Minibinder variants against a bacterial 4Fe-4S Mo/W bis-MGD-type domain-containing protein

Target sequence: MQRDLVCIVCPIGCRMSIEKTDSKDYKVSLNKCKRGEKYAIEEVTNPKRMITTTVRINNGQLRLIPVKTKDAVPKEMIFEIMEYLDDIVVEAPIKLGDIIVENILNTGVDIVATRNMEKER

Starting minibinder, 80 residues: DHLNILTGVAGFPAKSSREAIKALKRFIRMLKENGISVLDISMVPPRKRYIIDFIVIGRVTEEEWLEIVEEFLWQVLLEN

The site centres on the target's Met50 to Thr54, which pairs backbone to backbone with the binder's first strand through Val9 and Gly11. On one side, the binder's sheet meets target Ile78, Phe79 and Met82, with acidic Glu83 and Asp86 beyond. On the other, the binder's second helix covers target Leu62, Leu64, Pro66 and Arg115.

Nothing here is measured: the structures and all changes in binding are computed predictions. Each trial mutates the parent sequence, meaning the best design so far, and is compared with it.

1. Mutating tryptophan 74 to glutamate gives a large predicted loss. From the binder's second helix, tryptophan lies against target Leu62, Pro66, Arg115 and Met117. Glutamate reaches only Arg115, forming a salt bridge as binder Glu71 loses its own. The new charge pair apparently cannot replace a broad nonpolar contact.

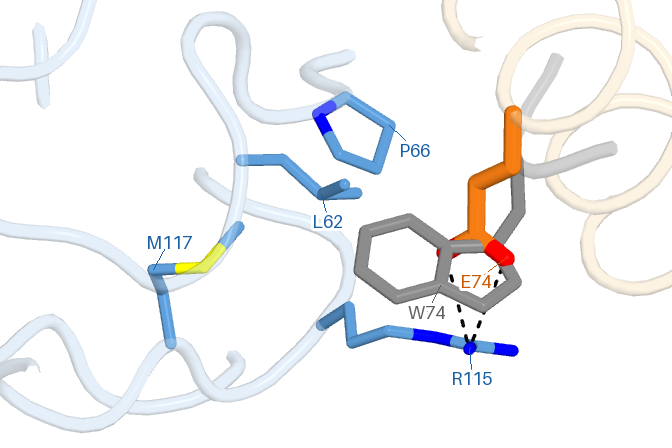
Tryptophan 74 (gray) to glutamate (orange), with target Leu62, Pro66, Arg115 and Met117 in blue. These views use one predicted model apiece and draw its polar contacts as dashes; the description keeps to bonds found in a majority of the models.

2. Leucine 3 to arginine, alanine 10 to threonine, leucine 73 to tyrosine and tryptophan 74 to glutamate together bring a predicted loss. Arg3 still touches target Pro11, Thr10 gains a hydrogen bond to target Thr52, and Tyr73 adds bonds to the backbone of target Thr52 and Thr53. Glu74 has no stable partner. The loss is milder than with Glu74 alone, so something among the other mutations probably compensates.

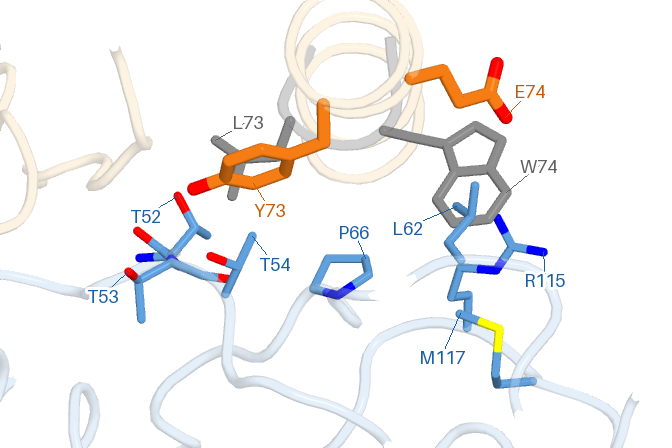
Leucine 73 to tyrosine and tryptophan 74 to glutamate, with target Thr52 to Thr54, Pro66 and Arg115.

3. This trial combines proline 13 to tyrosine, arginine 49 to tyrosine, aspartate 53 to glutamine and glutamate 70 to lysine, and the predicted loss is large. The binder cannot be placed reliably, leaving its new contacts unknown. In the parent sequence, binder Arg49 pairs with target Asp86, Asp53 with target Arg49 and Lys75, and Glu70 with target Arg115. Removing these salt bridges together is a plausible cause, though no single mutation can be blamed.

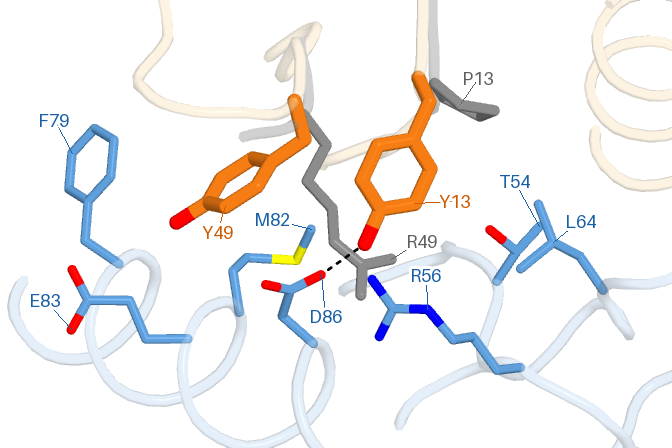
Arginine 49 to tyrosine and proline 13 to tyrosine, with target Thr54, Leu64, Met82 and Asp86.

4. Tryptophan 65 to lysine yields a predicted gain and joins the parent sequence. Neither residue at this second-helix position keeps in touch with the target, so the contacts do not explain the result.

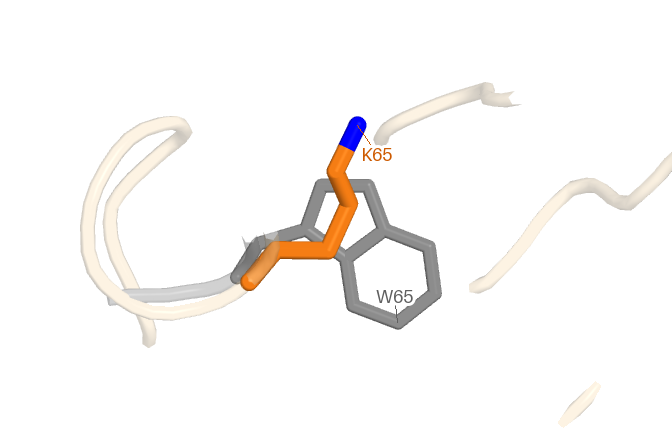
Tryptophan 65 to lysine, with no target residue near enough to draw.

5. With glycine 11 to leucine, predicted binding is about unchanged. The backbone pairing with target Thr52 survives, while the hydrogen bond to Thr53 gives way to side-chain contact with target Thr53, Ile78 and Met82. Binder Pro13 and Val44 meanwhile let go of target Leu64 and Phe79, which may cancel the added packing. Glycine stays.

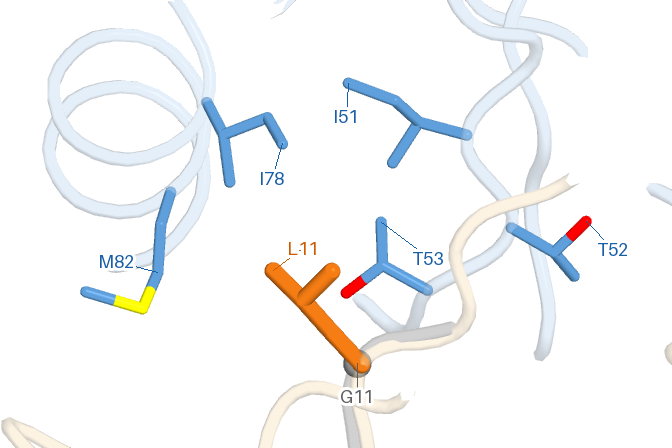
Glycine 11 to leucine, among target Thr52, Thr53, Ile78 and Met82.

6. Serine 17 to proline, lysine 32 to arginine, lysine 65 to methionine and tryptophan 74 to phenylalanine produce a predicted loss. Only position 74 engages the target, where the smaller ring keeps Leu62 and Arg115 but gives up Pro66 and Met117. That could contribute, as could replacing Lys65 or putting proline in the first helix; the trial does not separate them.

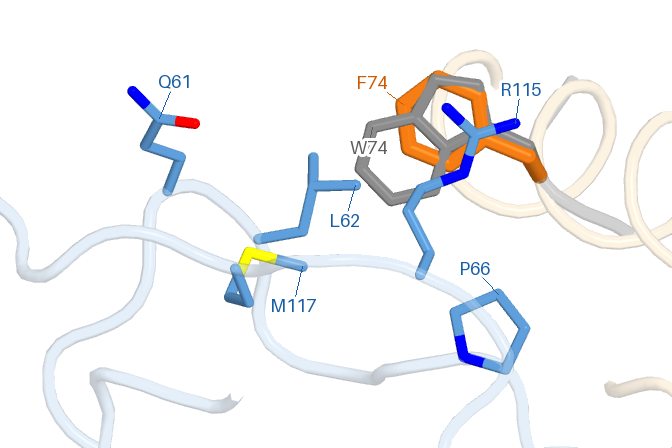
Tryptophan 74 to phenylalanine, beside target Leu62, Pro66, Arg115 and Met117.

7. Shortening isoleucine 55 to valine makes no appreciable predicted difference and is not kept. This third-strand isoleucine has no lasting target contact in the parent sequence, and valine only grazes target Ile8. Both are branched residues suited to a strand.

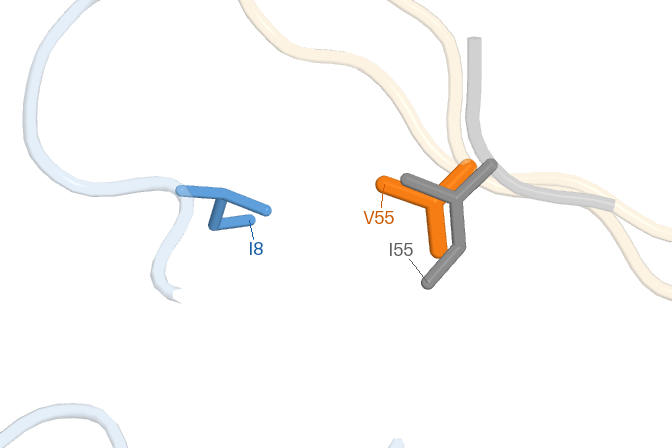
Isoleucine 55 to valine, near target Ile8.

8. Leucine 73 to glutamate leaves the prediction level. Like leucine, glutamate extends from the second helix onto target Thr52 and Thr53, and it adds hydrogen bonds to Thr52 and the Thr53 backbone. Binder Glu70 switches its salt bridge from target Arg115 to Lys68. The new bonds may just repay the cost of taking a charge out of water. Leucine is retained.

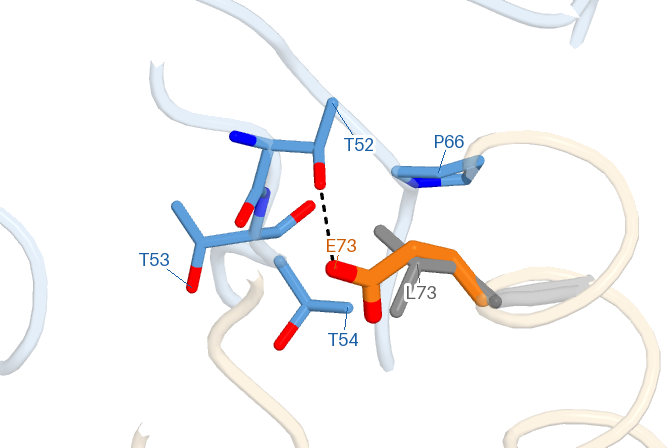
Leucine 73 to glutamate, with target Thr52, Thr53, Thr54 and Pro66.

9. For aspartate 53 to glutamate, neither gain nor loss is predicted. Aspartate on the third strand forms salt bridges with target Arg49 and Lys75, whereas the longer acid keeps only Lys75. The bridge to target Arg49 therefore seems dispensable here, and the parent sequence stands.

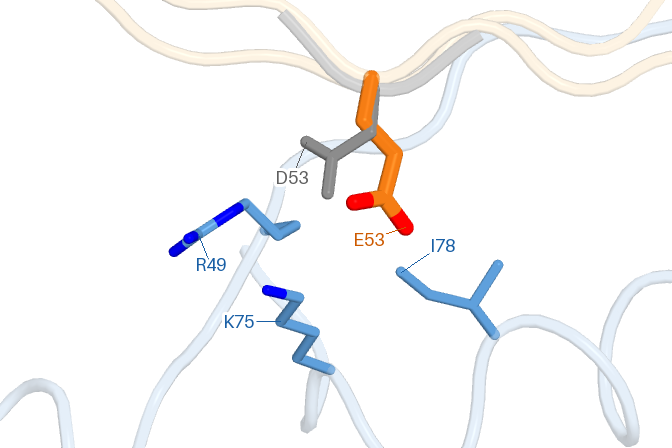
Aspartate 53 to glutamate, with target Arg49, Lys75 and Ile78.

10. Changing leucine 77 to tyrosine causes a large predicted loss. Late in the second helix, leucine nestles against target Thr54, Leu64 and Ile65. Tyrosine instead lies on target Leu62 and Leu64 and bonds to the Arg63 backbone, while binder Pro13 loses hold of Leu64. The ring is probably too bulky for the space that leucine fills.

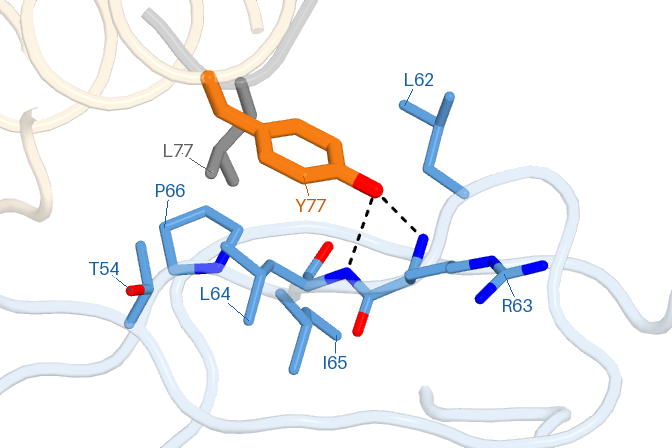
Leucine 77 to tyrosine, with target Thr54 and Leu62 through Pro66.

11. Leucine 66 to glutamine is a predicted gain and is carried forward. Leucine, on the second helix, only brushes target Met50, Thr52 and Lys68. Glutamine hydrogen-bonds to Thr52 and rests against Lys68, suggesting that an amide better suits this polar patch. Binder Glu70 also trades target Arg115 for Lys68, and Leu73 picks up target Thr54.

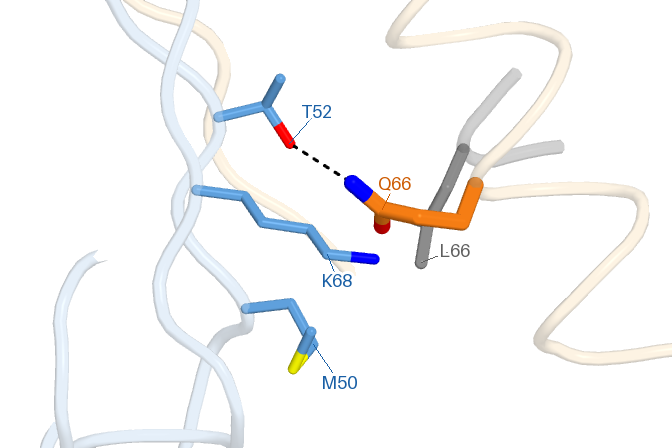
Leucine 66 to glutamine, with target Met50, Thr52 and Lys68.

12. With leucine 73 to tryptophan comes a large predicted loss. Leucine sits on target Thr52, Thr53, Thr54 and Pro66, and tryptophan holds none of them steadily. Since glutamate is tolerated here, the likely problem is the size and rigidity of the indole ring.

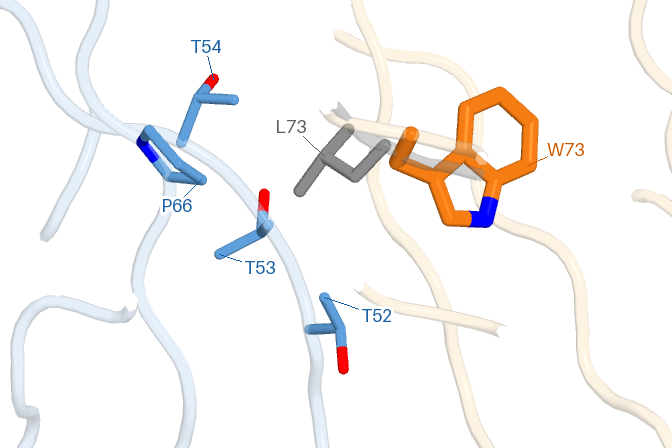
Leucine 73 to tryptophan, with target Thr52, Thr53, Thr54 and Pro66.

13. Leucine 77 to glycine results in a predicted loss. Leucine's packing against target Thr54, Leu64 and Pro66 dwindles to glancing contact with Leu62 and Leu64. Glycine probably leaves a gap and may loosen the helix. Taken with the tyrosine result, this points to a medium-sized nonpolar side chain.

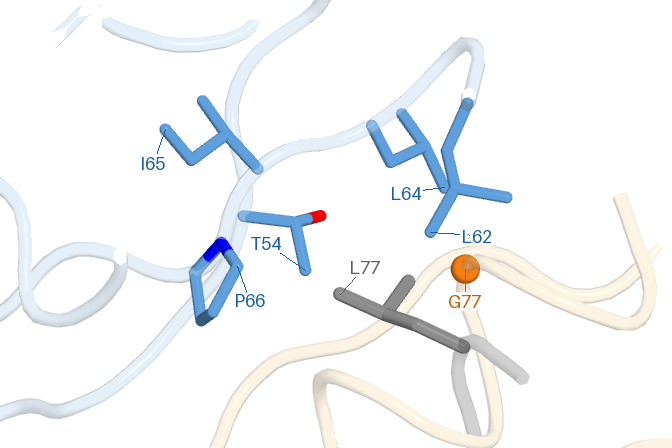
Leucine 77 to glycine, with target Thr54, Leu62, Leu64 and Pro66.

14. Mutating threonine 7 to asparagine leads to a predicted loss. Both first-strand residues touch target Arg49, so the local contacts offer no explanation. Asparagine's weaker preference for strands may matter, as may binder Leu73 slipping off target Thr54 and Pro66.

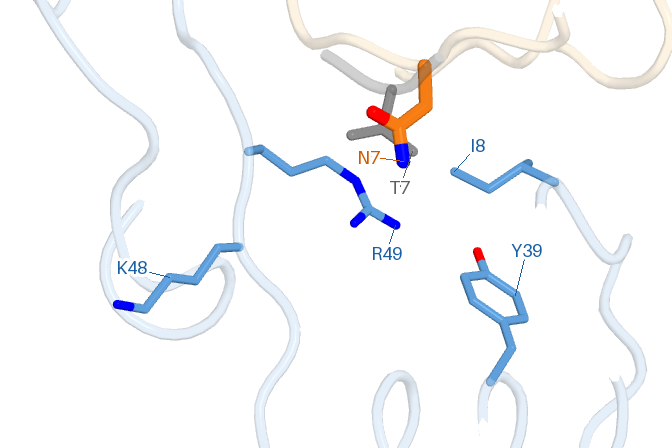
Threonine 7 to asparagine, with target Ile8, Tyr39, Lys48 and Arg49.

15. Aspartate 53 to glutamate, now in the parent sequence carrying Gln66, is predicted to be neutral. This time glutamate bridges to neither target Arg49 nor Lys75, and merely skims Lys75, Ile78 and Phe79. These salt bridges appear to add little, perhaps because water competes for the charges. Aspartate remains.

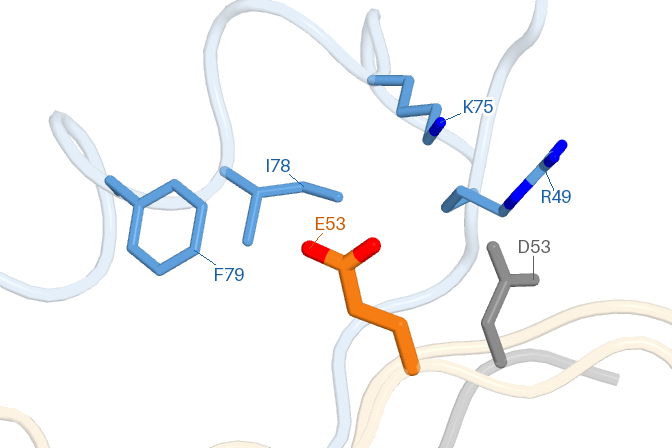
Aspartate 53 to glutamate, with target Arg49, Lys75, Ile78 and Phe79.

16. Leucine 3 to isoleucine hardly moves the prediction and is not adopted. Leucine, in the binder's N-terminal loop, leans on target Pro11, while isoleucine finds no regular partner. This peripheral contact seems to count for little.

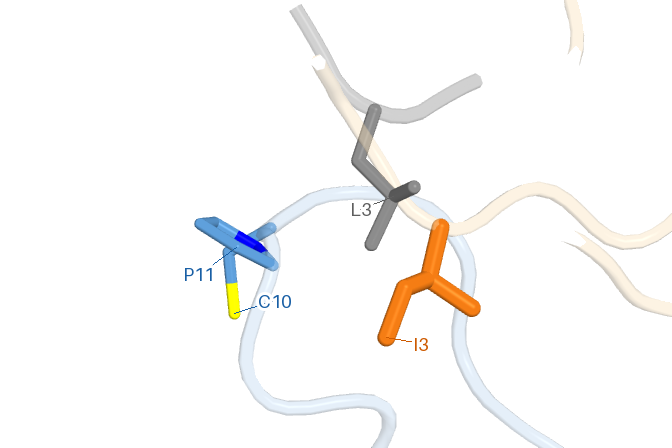
Leucine 3 to isoleucine, near target Cys10 and Pro11.

17. For glutamate 70 to phenylalanine, the predicted loss is large. The second-helix glutamate forms a salt bridge with target Lys68 and touches Thr114. Phenylalanine contacts both, plus target Thr52, but cannot pair with the charge, and binder Leu73 loses target Thr54 and Pro66. Covering polar groups with a nonpolar ring probably costs more than the packing returns.

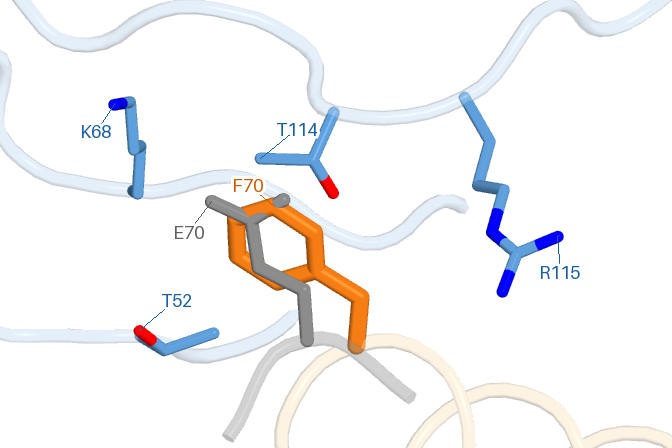
Glutamate 70 to phenylalanine, with target Thr52, Lys68, Thr114 and Arg115.

18. Alanine 10 to isoleucine, proline 46 to phenylalanine, arginine 59 to glutamate and tryptophan 74 to phenylalanine deliver a predicted gain, and all enter the parent sequence. Where proline has no stable contact, Phe46 reaches from the second strand onto target Phe79, Met82 and Glu83, and neighbouring Arg47 gains a salt bridge with target Asp86. Ile10, like alanine, only grazes target Thr52, Glu59 stays clear of the target, and Phe74 keeps just target Arg115. The new aromatic packing at 46 is a plausible contributor, but no variant tests it alone.

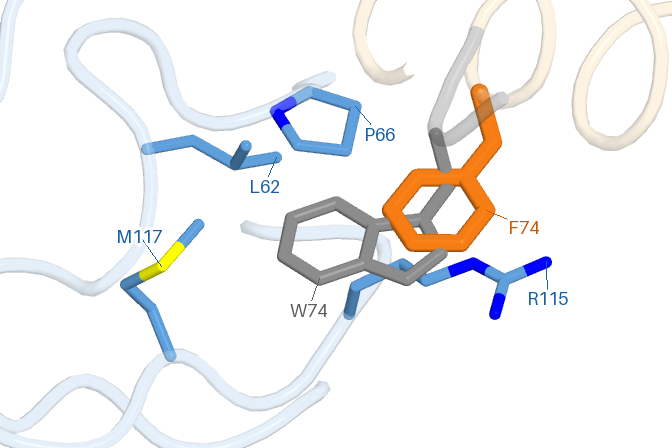
Tryptophan 74 to phenylalanine, with target Leu62, Pro66, Arg115 and Met117.

19. Isoleucine 10 to tyrosine, proline 13 to valine, leucine 39 to tyrosine and glutamate 70 to serine add up to a predicted loss. Tyr10 settles onto target Thr52, Val13 keeps target Leu64, and Tyr39 has no steady partner. Ser70 hydrogen-bonds to target Thr114 but lacks the salt bridge to Lys68, and binder Gln66 shifts its hydrogen bond from target Thr52 to Lys68. Losing the acid would fit the other results at 70, although its effect is not isolated here.

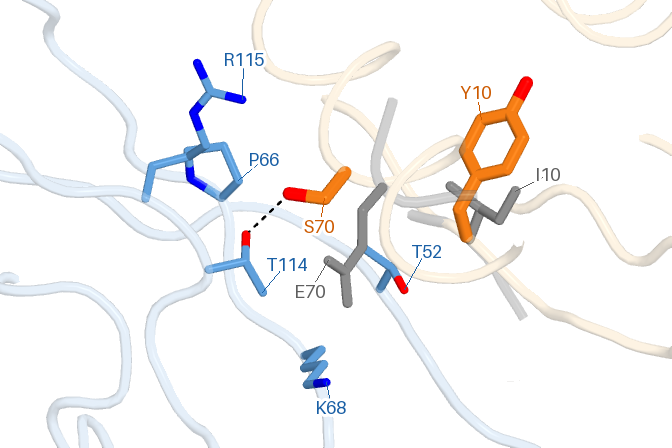
Glutamate 70 to serine and isoleucine 10 to tyrosine, with target Thr52, Lys68 and Thr114.

The best design comes from trial 18 and represents a large predicted gain over the start. It carries Ile10, Phe46, Glu59, Lys65, Gln66 and Phe74, and its interface is modelled with confidence.

Final sequence: DHLNILTGVIGFPAKSSREAIKALKRFIRMLKENGISVLDISMVPFRKRYIIDFIVIGEVTEEEKQEIVEEFLFQVLLEN

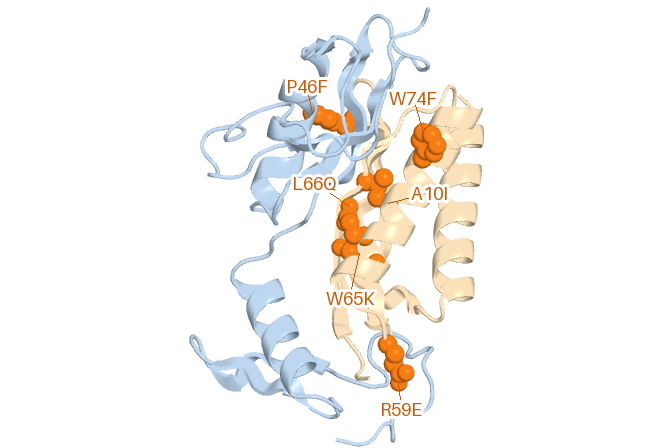
The final complex, with the target in pale blue, the binder in pale orange and side chains that differ from the start as orange spheres.

The predictions favor a binder that pairs a strand with target Met50 and Thr52 through positions 9 and 11, with threonine preferred over asparagine at 7. In the best design, nonpolar Val9, Val44, Phe46 and Ile51 cover the target's Ile78, Phe79 and Met82. Binder Arg47 and Arg49 meet the acidic patch of target Glu83 and Asp86, and that same Arg49 hydrogen-bonds to target Thr53 and Thr54. The individual worth of these nonpolar residues and arginines is untested.

The clearest predicted preferences lie on the binder's second helix: a hydrogen-bonding side chain at 66, an acid at 70 near target Lys68 or Arg115, a medium-sized residue at 73, whether leucine or glutamate, leucine at 77 and an aromatic ring at 74. Lysine is favored over tryptophan at 65 despite having no steady target contact, while positions 3, 53 and 55 accept conservative mutations. The predictions argue against tryptophan at 73, tyrosine or glycine at 77, phenylalanine at 70 and glutamate at 74, even where such a residue brings a new hydrogen bond or salt bridge.